Side-chain changes in a nanobody against a bacterial DUF3253 domain-containing protein

The target, a bacterial DUF3253 domain-containing protein: MTGPHAQAVYLSAMTPTDEEIAQMLLQLARSRGPGKTFCPSEAARALTSDWRPLMPRIRDVAAALPLIATQKGIPVDPVNARGPIRLRLAPDPDQGRRASRG

The starting nanobody, numbered sequentially along its chain: EVQLVESGGGLVQPGGSLRLSCAASGFTLSFYYMSWVRQAPGKGLEWIGRINLEGKASYNPSLKSLVTISRDNSKNTLYLQMNSLRAEDTATYYCAKESFIQRGAYYGYYMDYWGQGTTVTVSS

A model of the two together, with the target as the first chain:
Amino acid sequence: MTGPHAQAVYLSAMTPTDEEIAQMLLQLARSRGPGKTFCPSEAARALTSDWRPLMPRIRDVAAALPLIATQKGIPVDPVNARGPIRLRLAPDPDQGRRASRG
Amino acid sequence: EVQLVESGGGLVQPGGSLRLSCAASGFTLSFYYMSWVRQAPGKGLEWIGRINLEGKASYNPSLKSLVTISRDNSKNTLYLQMNSLRAEDTATYYCAKESFIQRGAYYGYYMDYWGQGTTVTVSS
């Protein structure tokens, strides 16, 4: 990468990707450990200084990950809930479960 | 676009070994639980095992001694190693991405994206 390509790559890297968001959310969840919550804004702040516009994408990405969203301990939809939410790592799925398609 | 492509199937003699691959694109496979599932001709689906976000596998107890699930994150690829194959292991083998769904206090995992499968035939 040279000249304009290097600058284009740098500018793209300043905007977090969904993959970078997912990685940060899962890193925070694992570092807290089972049953412990964190605020999704922690992921946004870790990724960019202008973090508030990122918050809707943070919630969208979180909804696709094995994370449980709550408000005051009550499970909520991370995308549609109004107001601040907390996230935590979801429990492992059942082992030995029969497979189904669809 | 989420895509899963299995490969490595074919004809193998009884007692043989085979490693299947599942190449994932459109998502990072290590962010999700991933499963292997098989379907023998004329039979239902049989779950083989799952790999978790940390790379630890869990298995159908009836198959545990015969299979090993692993992954290579740098290649975004999941593997199924099968050993001591027998005729009853003849099947189409699928990898599947597990999606997490939360509805209020209820949550669960579903296999919503599947590959087209790779066929293993164990025959002399």

Every structure and outcome here is a computed prediction, plausible but untested by experiment.

1. Q: Does T28V, in CDR1, make the nanobody a weaker binder? A: No, predicted binding is about the same. T28 touches target E19 and forms a hydrogen bond with it. Valine, similar in size but lacking the hydroxyl, keeps only the packing, and binder Y32 loses contact with target L65. The hydrogen bond therefore seems to be worth little. We keep the starting design.

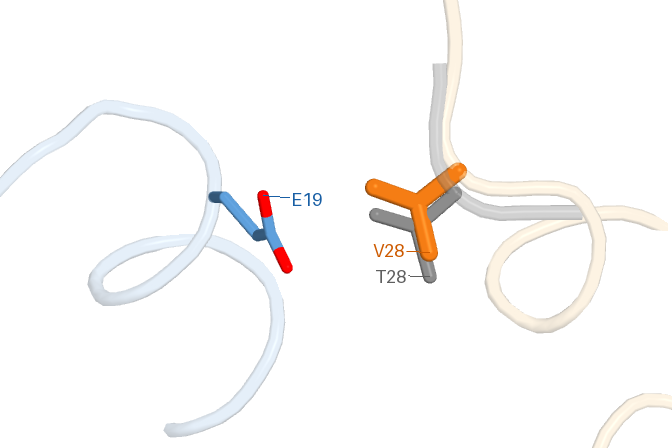
T28V beside target E19, with the old side chain gray, the new one orange and the target blue. The close-ups each come from a single predicted structure, whose polar contacts are dashed; the text follows the consensus of the predictions, so the two can differ.

2. Q: Is F100L, in CDR3, predicted to improve on the best design so far? A: Yes, it is an improvement. F100 lies against target L65, P66, L67 and A90, whereas the smaller leucine reaches only P66 and A90. Binder Q102 also loses its hydrogen bond to the backbone of target A69, and binder Y109 and W114 part from target P66 and R101, respectively. These losses do not explain the gain. We carry F100L forward.

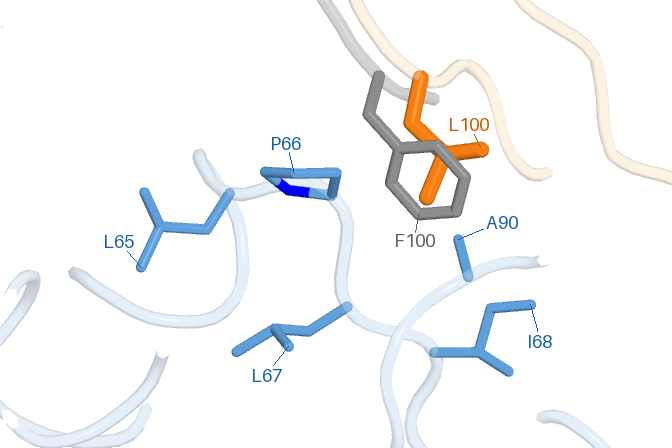
F100L with target L65, P66, L67, I68 and A90.

3. Q: How do R50Y, A105R, Y107R and Y109I alter the way the binder recognises the target? A: Predicted recognition worsens greatly. Beforehand, R50 in CDR2 forms a salt bridge with target D94. In CDR3, A105 grazes target P75, Y107 rests on target I68 and P91, and Y109 meets target P93 and the P91 backbone. The variant cannot be placed reliably, so its contacts are unknown. Removing aromatic rings from this proline-rich surface may be costly, but no single change can be blamed. We keep none of them.

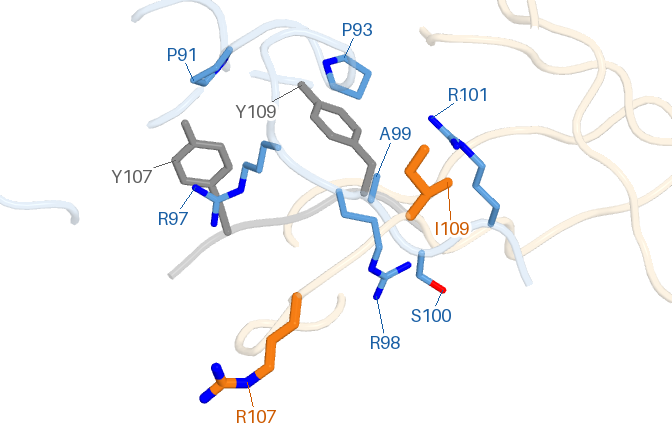
Y107R and Y109I, laid onto the earlier design's pose, with target P91, P93 and R97 through R101.

4. Q: Do L100N and Y109I, both in CDR3, weaken binding? A: Yes, it is predicted to be far weaker. L100 offers a nonpolar surface to target P66 and A90, while Y109 lies on target P93 and donates a hydrogen bond to the P91 backbone. No trustworthy arrangement emerges for the variant. Asparagine is polar and isoleucine has neither ring nor hydroxyl, so either could suit this patch poorly. Both are dropped.

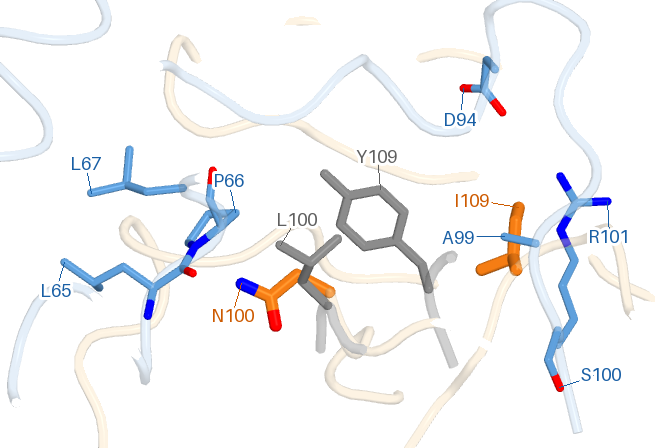
L100N and Y109I, laid onto the earlier design's pose, with target residues including L65, P66, L67 and D94.

5. Q: Would you expect T28V, R50Y, L100F and Y109W together to beat the best design so far? A: They do, according to the prediction, and the binder shifts its position. V28 trades a hydrogen bond to target E19 for packing. Y50 gives up the salt bridge to target D94 and lies against D92 and P93. The restored F100 covers target L67, I68, A90 and P91. W109 keeps the contact with target P93 and the hydrogen bond to the P91 backbone, and its larger ring also reaches P66 and A90. Elsewhere, binder Y33 gains a hydrogen bond to target D92, and framework V37 and L45 meet target A99. Tryptophan's reach is a tempting explanation, but the credit belongs to the group, and we keep all four.

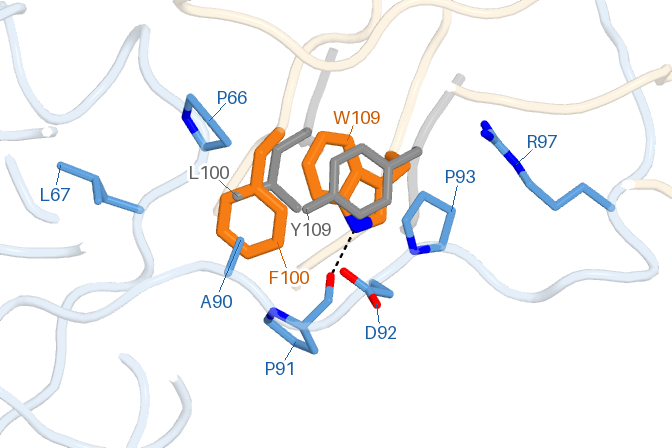
L100F and Y109W with target P66, L67, A90 through P93, and R97.

6. Q: What do L53I and Y106G do to recognition of the target? A: It is predicted to improve. In CDR2, L53 touches target P66, whereas isoleucine, branched closer to the backbone, settles against L26 and R30 on a target helix. Position 106 in CDR3 makes no lasting contact as either tyrosine or glycine. A better fit to the helix may be responsible, or glycine may let the loop bend more comfortably. Both changes go forward.

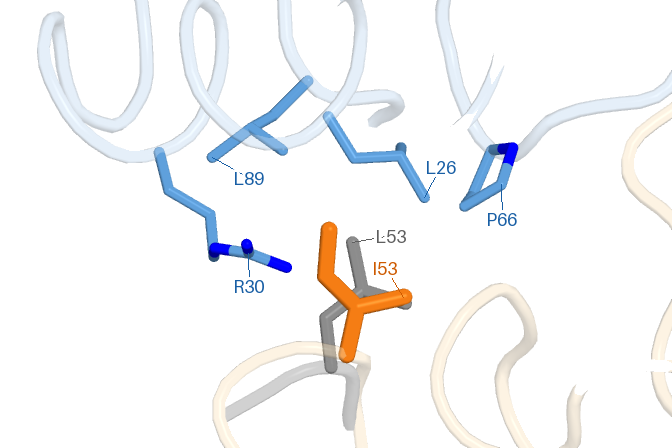
L53I with target L26, R30, P66 and L89.

7. Q: Is the binder weaker with E54D and W109Y? A: Yes, much weaker in the prediction. In CDR2, D54 turns a packing contact with target R30 into a salt bridge. Y109 holds on to target P66, P93 and the P91 backbone but no longer reaches A90 or D92. Binder F100 exchanges target P91 for P66, and binder Q102 stops packing against target A69 and P78. The smaller ring may unsettle CDR3, though E54D could share the blame. A new salt bridge is no guarantee of a gain, and we stay with the step 6 design.

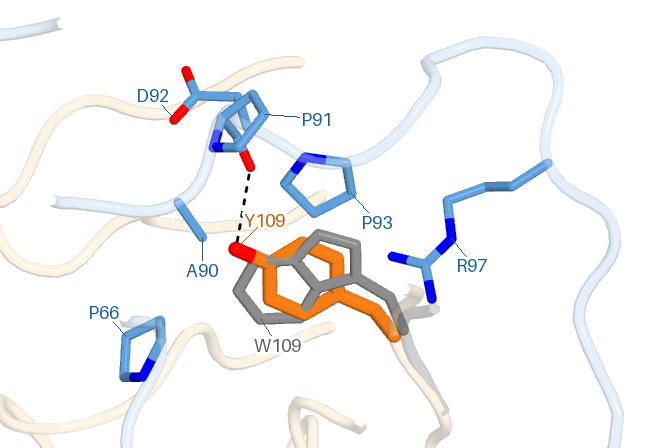
W109Y with target P66, A90 through P93, and R97.

8. Q: Is the variant with F31E, E98V, G104H and W109D predicted to be an improvement? A: No, it is a large step backward, with no dependable bound structure. Before the changes, F31 lies along the target helix from E19 to L26, E98 pairs with target R97, G104 skims target P75 to D77, and W109 covers the patch around target P93. Acids at 31 and 109 would replace broad rings with negative charges near target E19 and D92, and valine cannot form a salt bridge. Any of these might hurt, and the set is discarded.

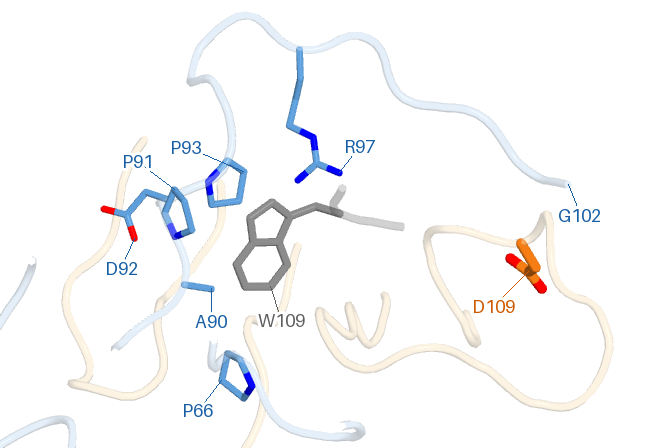
W109D, laid onto the earlier design's pose, with target residues including P66, A90 through P93, and R97.

9. Q: How does Y32F, in CDR1, affect recognition? A: Predicted recognition is essentially unchanged. Tyrosine and phenylalanine both rest against target L65, which suggests that the ring supplies the contact and the hydroxyl adds little. The best design so far retains Y32.

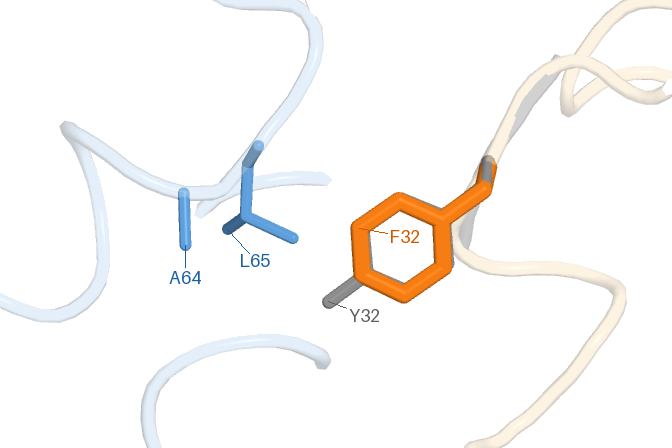
Y32F beside target A64 and L65.

10. Q: Do Y50I and E98W make a weaker binder? A: Yes, computed binding is far weaker. I50 keeps target P93 but loses D92. W98, in CDR3, touches target P93 and gives up the salt bridge to R97. Binder Q102 gains a hydrogen bond to the backbone of target L67, and binder R103 a salt bridge to target D77, yet framework V37 and L45 lose target A99. The hold on the target's tail, from R97 onward, may matter more than these gains. Neither change is kept.

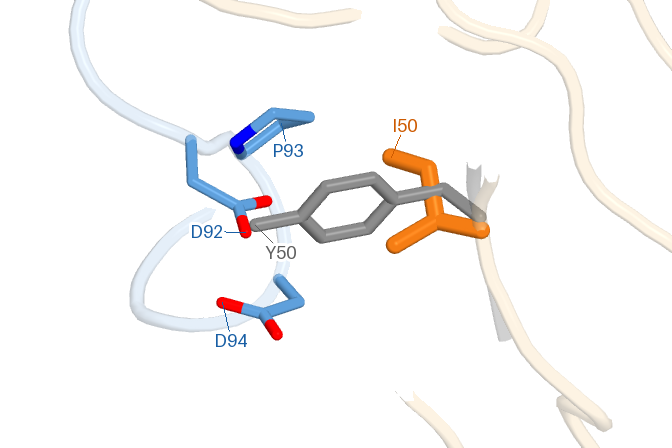
Y50I with target D92, P93 and D94.

11. Q: Do F31Y, Y50F, I53L and S58W improve on the best design so far? A: No, the prediction is far worse, and the variant's placement is too uncertain to read. In the unchanged design, F31 and I53 share target L26, Y50 lies on target D92 and P93, and S58 in CDR2 forms a hydrogen bond with target Q95. Tryptophan may be too bulky for that serine's place, but the three subtler changes cannot be cleared. We leave all four behind.

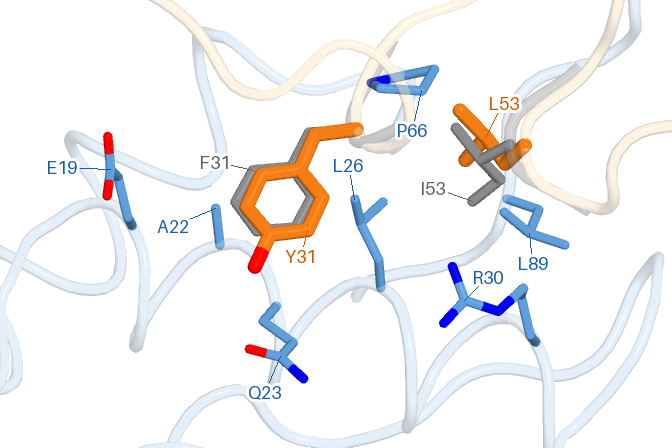
F31Y and I53L with target residues including E19, A22, Q23, L26 and R30.

12. Q: How does recognition respond to F31Q and Y59L? A: It is predicted to deteriorate sharply. F31, in CDR1, spreads across target E19, A22, Q23 and L26, while glutamine reaches only L26. Position 59 in CDR2 merely brushes target Q95 either way, and binder M111 loses target A99. Losing a flat ring against the helix is the likelier cause, although it is not tested alone. The step 6 design stands.

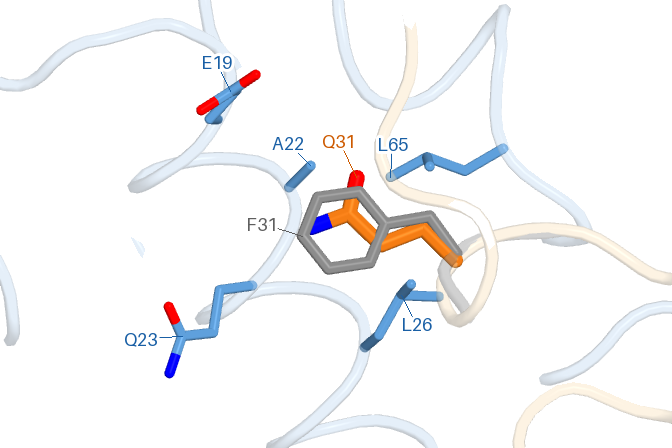
F31Q with target E19, A22, Q23, L26 and L65.

13. Q: Would E98D, A105G, W109Y and M111V, all in CDR3, weaken the binder? A: Yes, predicted binding falls a long way. The shorter D98 loses the salt bridge to target R97, and G105, like alanine, only grazes target P75. Y109 keeps target P93 and the P91 backbone but gives up P66, A90 and D92. V111 leaves target A99 and scarcely meets R101, while framework L45 loses target A99 and S100. Every replacement is smaller, so lost reach is a reasonable reading. None is adopted.

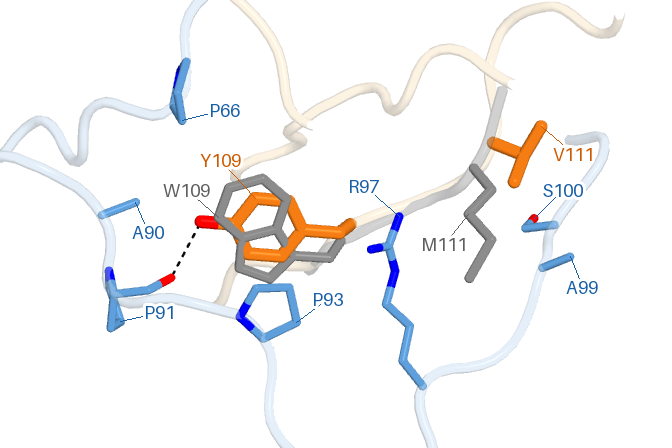
W109Y and M111V with target P66, A90, P91, P93, R97, A99 and S100.

14. Q: Is Y33H, in CDR1, predicted to be an advance? A: No, it is a major setback. Y33 lies against target P66, D92 and P93 and forms a hydrogen bond with D92. Histidine loses both that bond and P66. Binder N52 picks up a hydrogen bond to target D92, and binder I53 and F100 now touch target P66, but I53 leaves target L26 and R30. Because this change comes alone, it points directly to position 33, where tyrosine's length and hydroxyl probably matter. Y33 stays.

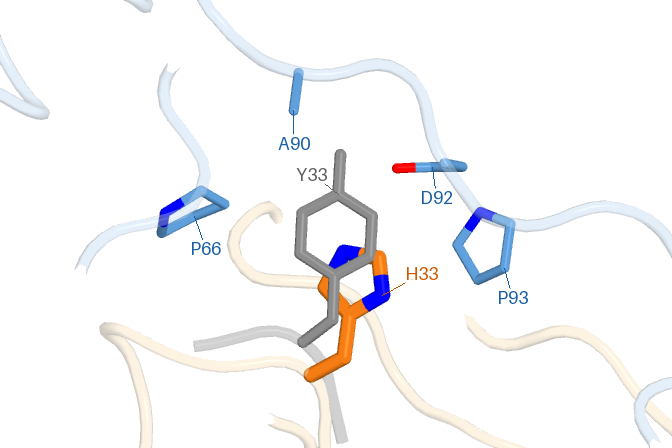
Y33H with target P66, A90, D92 and P93.

15. Q: What happens to recognition with Y32V, Y50Q, E98K and F100H? A: It becomes far poorer in the prediction, and no reliable complex results. The changes remove the rings that meet target L65 and P93 from positions 32 and 50, and put a more polar ring where F100 meets target L67, I68, A90 and P91. Lysine at 98 would also face target R97 with a like charge. Repulsion and lost packing may both contribute, and we keep none of the changes.

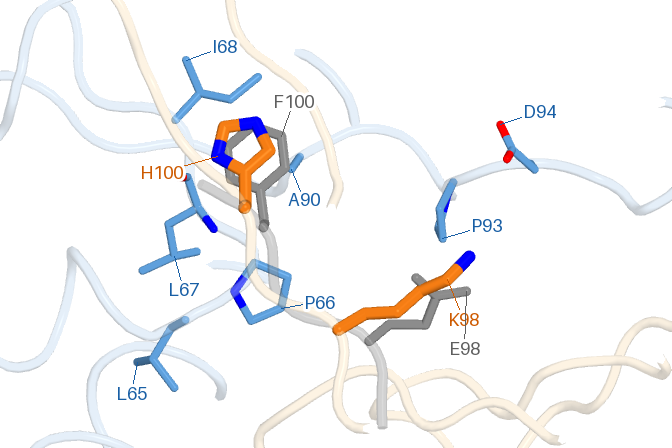
F100H and E98K with target L65 through I68, A90, P93 and D94.

16. Q: Do Y33I and S35G, both in CDR1, leave the binder weaker? A: Yes, it is predicted to be much weaker. I33 touches only target P93, losing P66 and the packing and hydrogen bond with D92. G35 loses serine's faint contact with target R97. Binder N52 and W47 gain target D92 and R98, respectively, but binder Y32 leaves target L65, and framework V37 and L45 leave target A99. The result fits a need for tyrosine at 33, though S35G may contribute. Both are rejected.

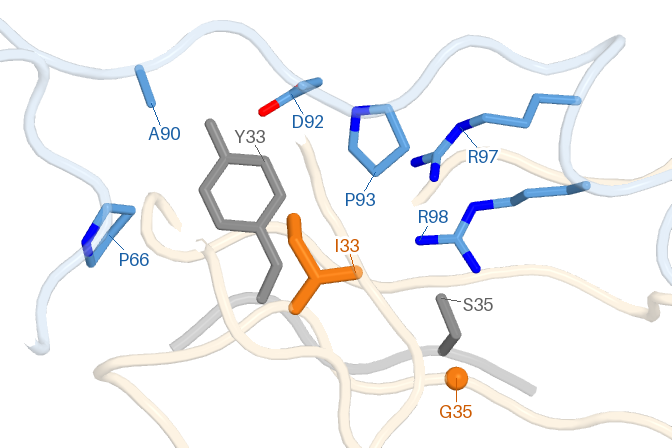
Y33I and S35G with target P66, A90, D92, P93, R97 and R98.

The best design overall comes from step 6 and carries T28V, R50Y, L53I, Y106G and Y109W, with position 100 back at phenylalanine. It is predicted to bind far better than the start, and its interface is modelled with confidence.

Its sequence: EVQLVESGGGLVQPGGSLRLSCAASGFVLSFYYMSWVRQAPGKGLEWIGYINIEGKASYNPSLKSLVTISRDNSKNTLYLQMNSLRAEDTATYYCAKESFIQRGAGYGWYMDYWGQGTTVTVSS

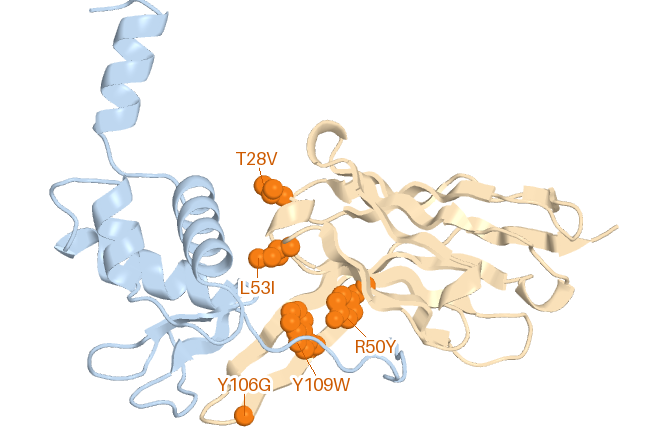
The final complex, with the target pale blue, the binder pale orange and the side chains that differ from the start as orange spheres.

What, then, does this target want? The predictions favor aromatic side chains around target P66 to I68 and A90 to P93. The clearest case is binder Y33, which combines packing with a hydrogen bond to target D92. Binder W109 and Y50 are supported only by grouped changes. Position 100 appears to want a nonpolar side chain, with leucine preferred in the starting design and phenylalanine present in the final one.

Around that centre, the predictions favor binder F31 and I53 against the helix bearing target L26, and glutamate at 98 to reach target R97, with binder V37, L45 and M111 along the target's tail. These preferences are also inferred from grouped changes and contacts. The hydroxyls at binder positions 28 and 32 seem dispensable.

The predictions argue against shrinking the rings at 31, 33 and 109, placing charged or small polar groups on the nonpolar patches, and removing, shortening or reversing the acid at 98. They favor preserving this packing over gaining a salt bridge elsewhere.